Mutations in an antibody Fv designed against Gar1

The target was the H/ACA RNA-protein complex protein Gar1 from a Methanomicrobia archaeon.

Target sequence: MATKGKRLGTVLHVLNDQVIVRSGKLNIKRVLNATVVTAEKQQIGTVYDVFGPVGHPYVSIKVFASVKREELPQMTVFLR

Starting Fv, with VH and VL each numbered sequentially: VH: EVKLQESGPSLVKPSQTLSLTCSVTGDGSNRPVNSWIRQFPGNRLEYMGFVLTNGETHYNPSLKSRISITRDTSKNQYYLDLNSVTTEDTAVYYCANGVIGYWGQGTTVTVSS VL: DIELTQSPATLSVTPGNSVSISCRASQSTTDSGGRDWVFWYQQKSHESPRLLIKYLDRLVSGIPSRFSGSGSGTDFTLSINSVETEDLAVYFCQQTDNEGLTFGGGTKLEIK

Structure prediction before any mutation:
């Protein structure tokens, strides 16, 4: 059982080159600047910022230009 | 570069509602969250709340009975309503794009009879 | 609510010397995963606050490397190595927990 690709959360919405993910508890030191992937291991971007209540934070991800951002809402995403 | 500008009345009477607008413009990465922060005379800062572009909010518990933060994504504008103000609400009001990332210039609001 | 107490309230320094600004929390800011959600801001006269340090010790892009953050639990420090005259400002710490965000009362850095 591979534990790589820990679930980060679900994409709420997109603004420009960023998406917001609602997450559970996080290890900030490991999450900042981490690469984010889909269930199919497609890289979508890097964690840019973490905010909100520390037990249920929001995570903003700076999305790579090659990614079709309009397809991301409601997707579950993972840390690589 | 993202630019934020607060606007609204500079004088509000006690018991009224303070209503402010934050306009977000400019080239660059616009964050999908906007916050309101105020600074009292004597420099003390107080986080008020934030709103995501999808409409979800988080409010400072000390204000949650009086505060409303909303947005109009087509205008890229964010709004603060603070009900039932008193002289203790006199402050400089800032909006920020991101969670306290890129701050506007602030607008001074005085609550006085 | 976690209250943040900054000390000193005012600090006078000759350019080139180094300073430290203290921020003490009324309870631990460390979350269950060992994380400290602490931030530092600079506010120059007639300007908005500007973020210097995020997540305890992460320097914001574009901020000079003479600024650094450290600490854990209840005690946090902003350090400025070799202060420059442009560093004249008020400095604020800020913490985030499950109830919200609170700021310290500020420390005014004056240049001799």
């Amino acid at each position: 059982m591979a534990t790589k690709g820990k679930r980060l959360g679900t994409v709420l919405h997109v603004l420009n080159d960023q998406v917001i993910v609602r997450s559970g508890k996080l290890n900030i030191k490991r999450v900042l600047n981490a690469t984010v992937v889909t269930a199919e291991k497609q890289q979508i971007g890097t964690v840019y910022d973490v905010f909100g209540p520390v037990g249920h934070p929001y995570v903003s991800i700076k999305v790579f230009a090659s990614v079709k951002r309009e397809e991301l809402p409601q997707m579950t995403v993972f840390l690589r | 570069e993202v630019k934020l500008q607060e606007s609204g009345p500079s004088l509000v009477k006690p018991s009224q509602t303070l209503s402010l607008t934050c306009s977000v413009t400019g080239d660059g990465s616009n964050r999908p969250v906007n916050s309101w922060i105020r600074q009292f005379p004597g420099n003390r800062l107080e986080y008020m709340g934030f709103v995501l572009t999808n409409g979800e909010t988080h409010y400072n518990p000390s204000l949650k009975s009086r505060i409303s933060i909303t947005r109009d994504t087509s205008k890229n504008q964010y709004y603060l309503d603070l009900n039932s103000v008193t002289t203790e609400d006199t402050a400089v009001y800032y909006c920020a794009n991101g969670v306290i990332g890129y701050w506007g210039q602030g607008t001074t609001v005085t609550v006085s009879s | 609510d976690i209250e943040l107490t900054q000390s000193p309230a005012t600090l006078s320094v000759t350019p080139g010397n180094s300073v430290s600004i203290s921020c003490r929390a009324s309870q631990s800011t460390t979350d269950s995963g060992g994380r400290d959600w602490v931030f530092w801001y600079q506010q120059k006269s007639h300007e908005s606050p500007r973020l210097l340090i995020k997540y305890l010790d992460r320097l914001v892009s574009g901020i000079p490397s003479r600024f650094s953050g450290s600490g854990s639990g209840t005690d946090f420090t902003l350090s400025i190595n070799s202060v420059e005259t442009e560093d004249l400002a008020v400095y604020f710490c800020q913490q985030t927990d499950n109830e919200g965000l609170t700021f310290g009362g500020g420390t005014k850095l004056e240049i001799k």

All structures, and all verdicts on whether a mutation strengthened, weakened or preserved binding, were computed rather than measured.

The first variant carried VL Y55E. In the starting design, which served as the reference, this CDR-L2 tyrosine lay against target Ile28 and Leu32 and hydrogen-bonded to the backbone of target Val50. The mutation was predicted to leave the Fv far less able to bind Gar1. The complex could not be modelled reliably. Glutamate probably suited the site poorly because it replaced a broad ring with a negative charge beside hydrophobic side chains.

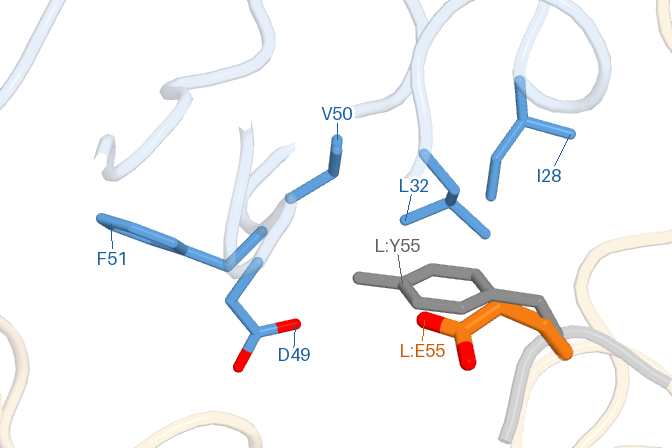
VL Y55E is shown with the old side chain in gray, the new one in orange, and target Ile28, Leu32, Asp49, Val50 and Phe51 in blue. Only one of the repeated predictions is pictured each time, with dashes for its possible hydrogen bonds; the text counts only contacts that most of the models share.

VL Y55L replaced the same tyrosine, with its two nonpolar contacts and backbone hydrogen bond, by leucine. In the prediction, this Fv bound the target worse than the reference. Leucine still touched target Ile28 and Leu32 but could not bond to Val50, and VL Asn98 lost its bond to the target Val54 backbone. Hydrophobic bulk apparently did only part of the tyrosine's job.

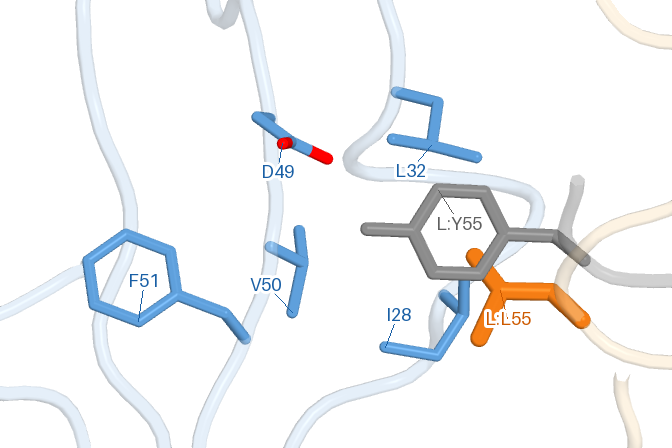
VL Y55L is shown with target Ile28, Leu32, Asp49, Val50 and Phe51.

The next variant paired VL Y55R with VH S29N, which altered a CDR-H1 serine hydrogen-bonded to target Asp17. With these mutations, predicted affinity fell steeply. No trustworthy binding arrangement emerged, and the effects could not be separated, although a second charged replacement faring badly at VL 55 was consistent with a need for tyrosine there.

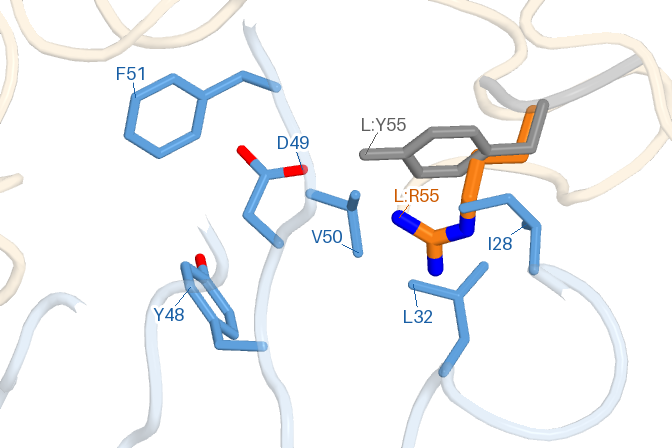
VL Y55R, overlaid on the reference pose, is shown with target Ile28, Leu32, Tyr48, Asp49, Val50 and Phe51.

VL W37R changed a CDR-L1 tryptophan that rested against target Ile28, Val50, Val54 and Pro57. The variant was expected to bind Gar1 better and became the reference. Arginine kept the Ile28 and Val54 contacts and added a hydrogen bond to the backbone of target Gly52, while VL Asp36 took over from VL Arg35 in touching Ile28. Arginine's long stem could likely cover nonpolar surface while its tip reached a loop carbonyl that tryptophan had not engaged.

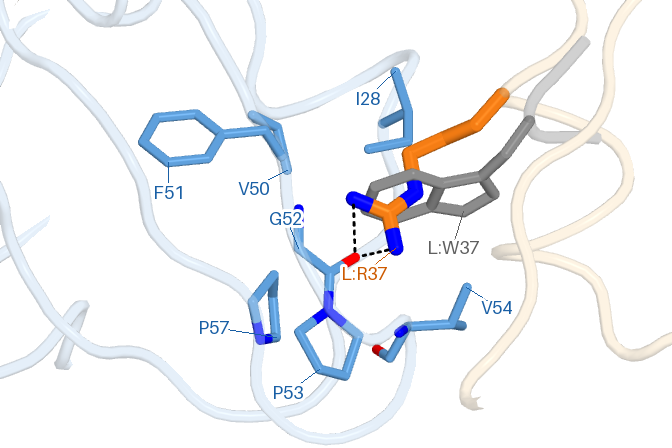
VL W37R is shown with target Ile28, the Val50 to Val54 stretch and Pro57.

VL R37K then altered that arginine, alongside VH R31I. VH Arg31 had packed against and hydrogen-bonded to target Tyr48 and formed a salt bridge with target Asp49. The double mutant was judged computationally to bind much worse. Its placement on the target was too uncertain to read contacts from. Lysine's shorter reach or the loss of Arg31's polar contacts could each have contributed.

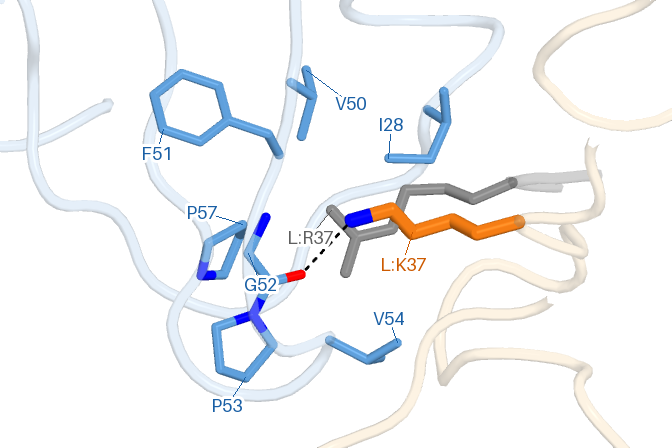
VL R37K is shown with target Ile28, the Val50 to Val54 stretch and Pro57.

VH G101A added a methyl group to a CDR-H3 glycine that had no persistent contact with the target. With it, predicted affinity rose, and the mutation was carried forward. Alanine made no lasting contact either, and VH Thr53 lost one with target Leu15, so the contacts did not explain the gain. Alanine may have steadied the loop by restricting its backbone.

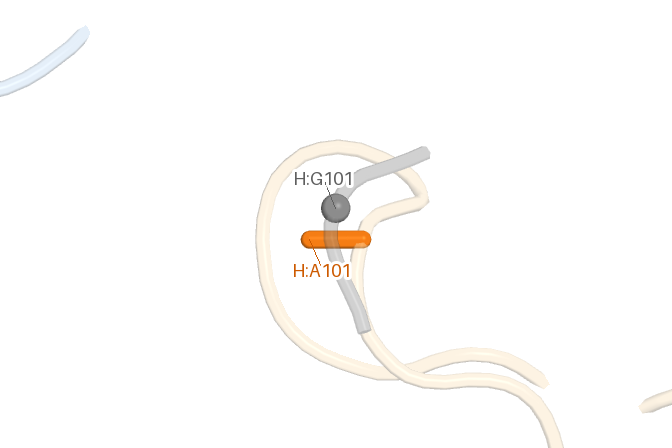
VH G101A is shown with no target residue near enough to be drawn.

VH R31N and VH T53S came together. In the current reference, Arg31 only grazed target Leu15 and Gln18, while Thr53 in CDR-H2 hydrogen-bonded to target His13. The pair was predicted to leave the Fv better able to bind, and this variant became the reference. Ser53 kept the His13 bond and also met Leu15, which Asn31 merely brushed. VH Asn30 gained a hydrogen bond to target Asn16, and VL Asp36 reached target Lys29. Smaller side chains may have let the loops settle closer, but neither mutation could be credited alone.

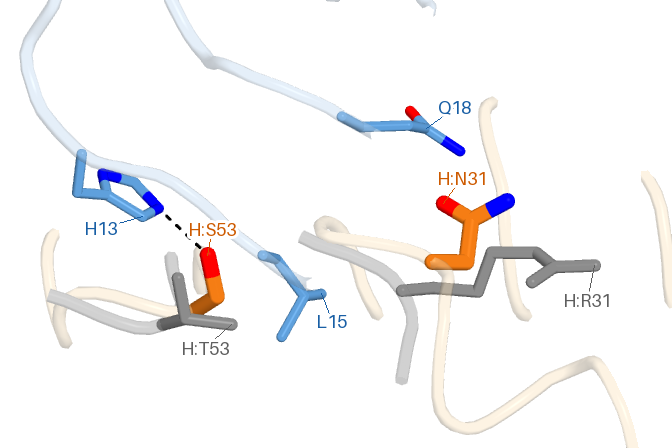
VH T53S and VH R31N are shown with target His13, Leu15 and Gln18.

VH E56D shortened a CDR-H2 glutamate that hydrogen-bonded to target Tyr58. The modelled Fv bound about as well as the reference, which stayed in place. Aspartate made the same bond, suggesting that a carboxylate could serve here at either length.

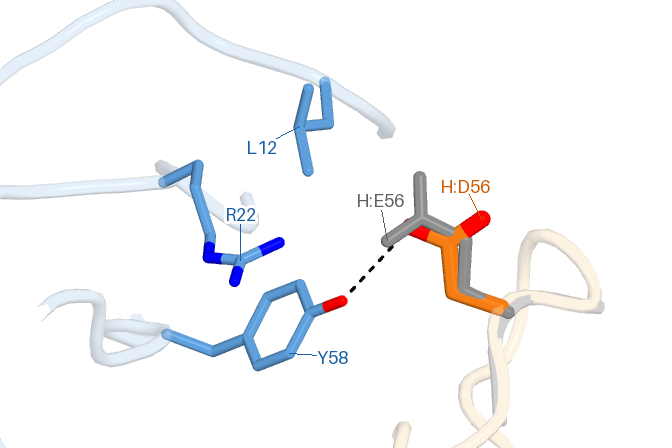
VH E56D is shown with target Leu12, Arg22 and Tyr58.

VH P32V replaced a CDR-H1 proline nestled against Leu15 and Ile20 on the target's strands. Predicted affinity stayed roughly where it was, and the mutation was not kept. Valine preserved both contacts and added target Gln18, while VL Asp36 lost touch with target Lys29. A compact nonpolar side chain seemed sufficient, with or without proline's ring.

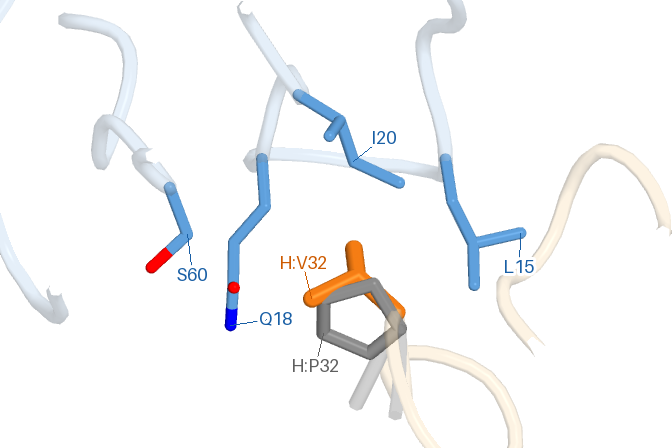
VH P32V is shown with target Leu15, Gln18, Ile20 and Ser60.

VL R58T changed a CDR-L2 arginine that leaned on target Leu32. The variant was expected to be about as able to bind as the reference, and was not adopted. Threonine made no sustained contact with the target, so the arginine's contact had probably contributed little.

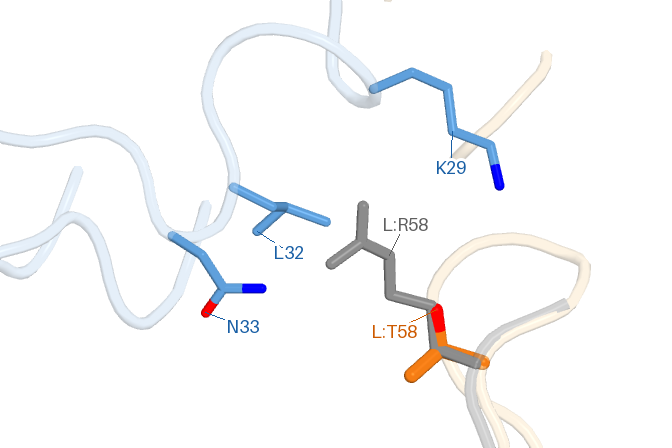
VL R58T is shown with target Lys29, Leu32 and Asn33.

VH F50M and VH L52I altered neighbouring CDR-H2 residues. Both had packed against target Phe51 and Tyr58, and Phe50 also touched target Gly52. By computation, the double mutant bound about the same, leaving the reference unchanged. Ile52 kept the leucine's contacts, but Met50 only skimmed Gly52. New interactions may have compensated: VH Pro32 met target Phe51, VH Glu56 formed a salt bridge with target Arg22, and VH His58 hydrogen-bonded to target Tyr58.

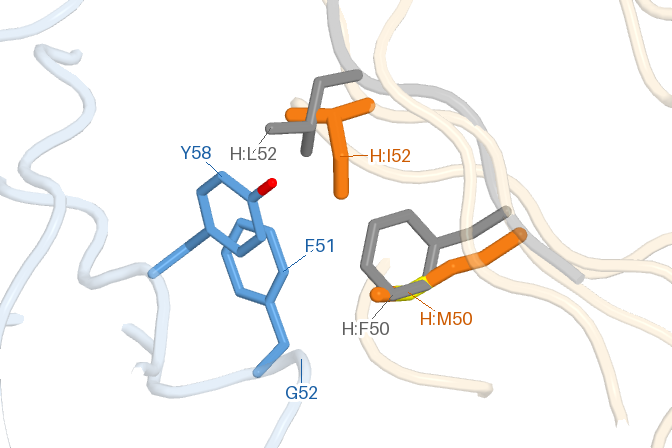
VH L52I and VH F50M are shown with target Phe51, Gly52 and Tyr58.

VL R37W restored the original tryptophan in place of an arginine that now contacted target Ile28 and Phe51 and bonded to the Gly52 backbone. With this reversion, predicted affinity dropped sharply. Tryptophan touched target Ile28, Val50 and Val54 but lacked the hydrogen bond. VH Val99 also lost target Phe51, and VL Asp36 lost target Lys29. New nonpolar contacts from VH Pro32 and VL Thr96 apparently could not replace the arginine's polar anchor.

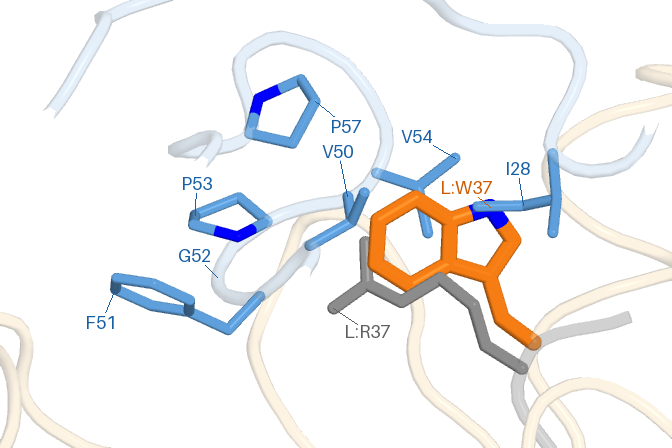
VL R37W is shown with target Ile28, the Val50 to Val54 stretch and Pro57.

VL R37W was next combined with VL D57S, which removed a CDR-L2 aspartate salt-bridged to target Lys29. This variant was predicted to be far less able to bind than the reference. Tryptophan touched target Ile28, Val50, Phe51 and Val54, again without the Gly52 bond, and Ser57 had no stable partner. Since R37W alone had produced a large drop, the value of the salt bridge remained unclear.

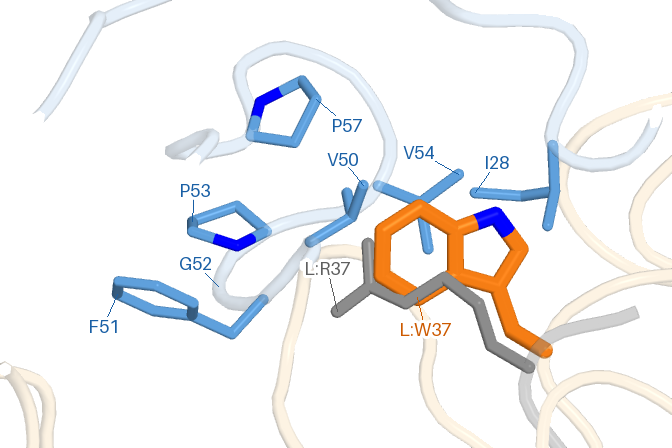
VL R37W in the double mutant is shown with target Ile28, the Val50 to Val54 stretch and Pro57.

VL Y55N returned to the CDR-L2 tyrosine, which by now hydrogen-bonded to target Asp49 in addition to its Ile28, Leu32 and Val50 interactions. The modelled Fv bound much worse, and the reference stood. Asparagine retained only Ile28. VL Asp36 also lost target Ile28 and Lys29, and VH Phe50 lost target Tyr58. Though polar, asparagine was probably too short to reach the tyrosine's bonding partners and too small to cover the hydrophobic patch.

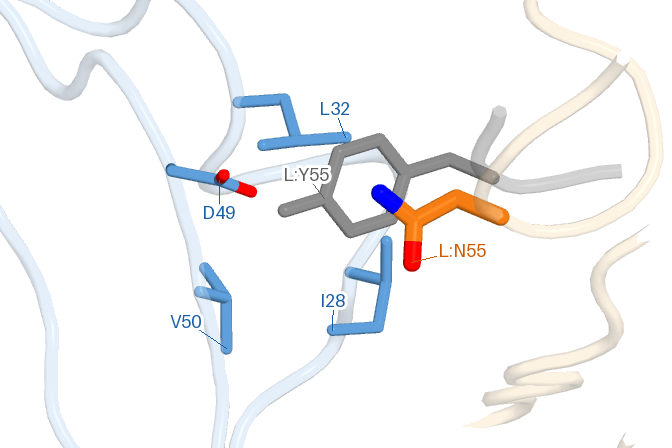
VL Y55N is shown with target Ile28, Leu32, Asp49 and Val50.

VH P32K and VH L52N changed the proline on target Leu15 and Ile20 and the leucine on target Phe51 and Tyr58. With both mutations, predicted affinity fell a long way. No dependable model of the complex resulted. Valine and isoleucine had been tolerated at these positions, so placing charged and polar groups against nonpolar surface was a likely cause, though either mutation might have dominated.

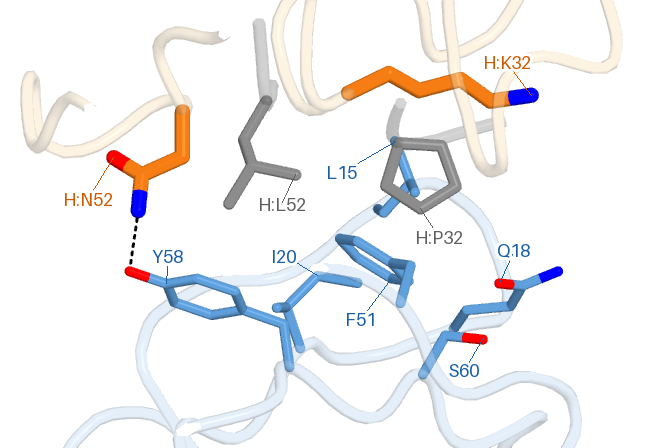
VH P32K and VH L52N are shown with target Leu15, Gln18, Ile20, Phe51, Tyr58 and Ser60.

VL D36N neutralized a CDR-L1 aspartate lying against Ile28 and Lys29 in a target helix. The variant was expected to bind about as well as the reference and was not kept. Asparagine made the same contacts, suggesting that shape mattered more than charge here, despite the adjacent lysine.

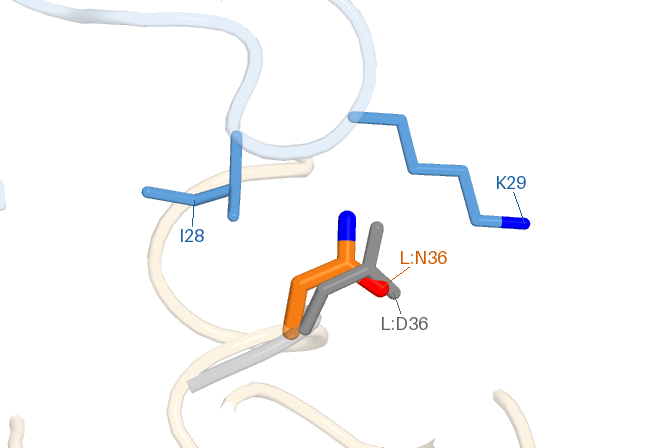
VL D36N is shown with target Ile28 and Lys29.

The best design overall carried VH R31N, T53S and G101A together with VL W37R. It was predicted to bind far better than the starting Fv, and its interface was modelled with confidence.

Final Fv: VH: EVKLQESGPSLVKPSQTLSLTCSVTGDGSNNPVNSWIRQFPGNRLEYMGFVLSNGETHYNPSLKSRISITRDTSKNQYYLDLNSVTTEDTAVYYCANGVIAYWGQGTTVTVSS VL: DIELTQSPATLSVTPGNSVSISCRASQSTTDSGGRDRVFWYQQKSHESPRLLIKYLDRLVSGIPSRFSGSGSGTDFTLSINSVETEDLAVYFCQQTDNEGLTFGGGTKLEIK

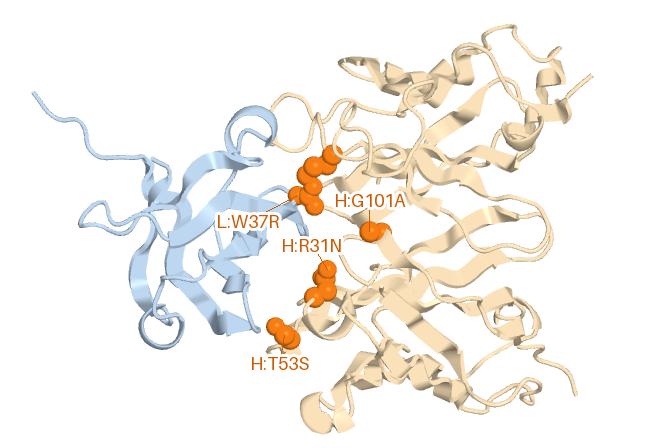
The whole final complex is shown with the target in pale blue, the Fv in pale orange and the side chains that differ from the start as orange spheres.

Against Gar1, the predictions most clearly favored two VL side chains that combined packing with hydrogen bonding. Tyr55 covered target Ile28 and Leu32 while bonding to Asp49 and the Val50 backbone, and every variant that replaced it fared worse. Arg37 lay against target Ile28 and Phe51, bonded to the Gly52 backbone, and was preferred to tryptophan.

On VH, the predictions favored nonpolar residues at positions 32 and 52, facing target Leu15, Ile20, Phe51 and Tyr58, with Val33, Phe50 and Val99 also gathered around Phe51. They supported Ser53, bonded to target His13, as a pair with Asn31, and Ala101 despite its lack of direct contact. VH 56 accepted either acidic residue, VL 36 an acid or an amide, and VL 58 a shorter side chain. The changes to avoid, by these predictions, were giving up VL Tyr55, putting tryptophan at VL 37, and introducing charged or polar residues together at VH 32 and 52.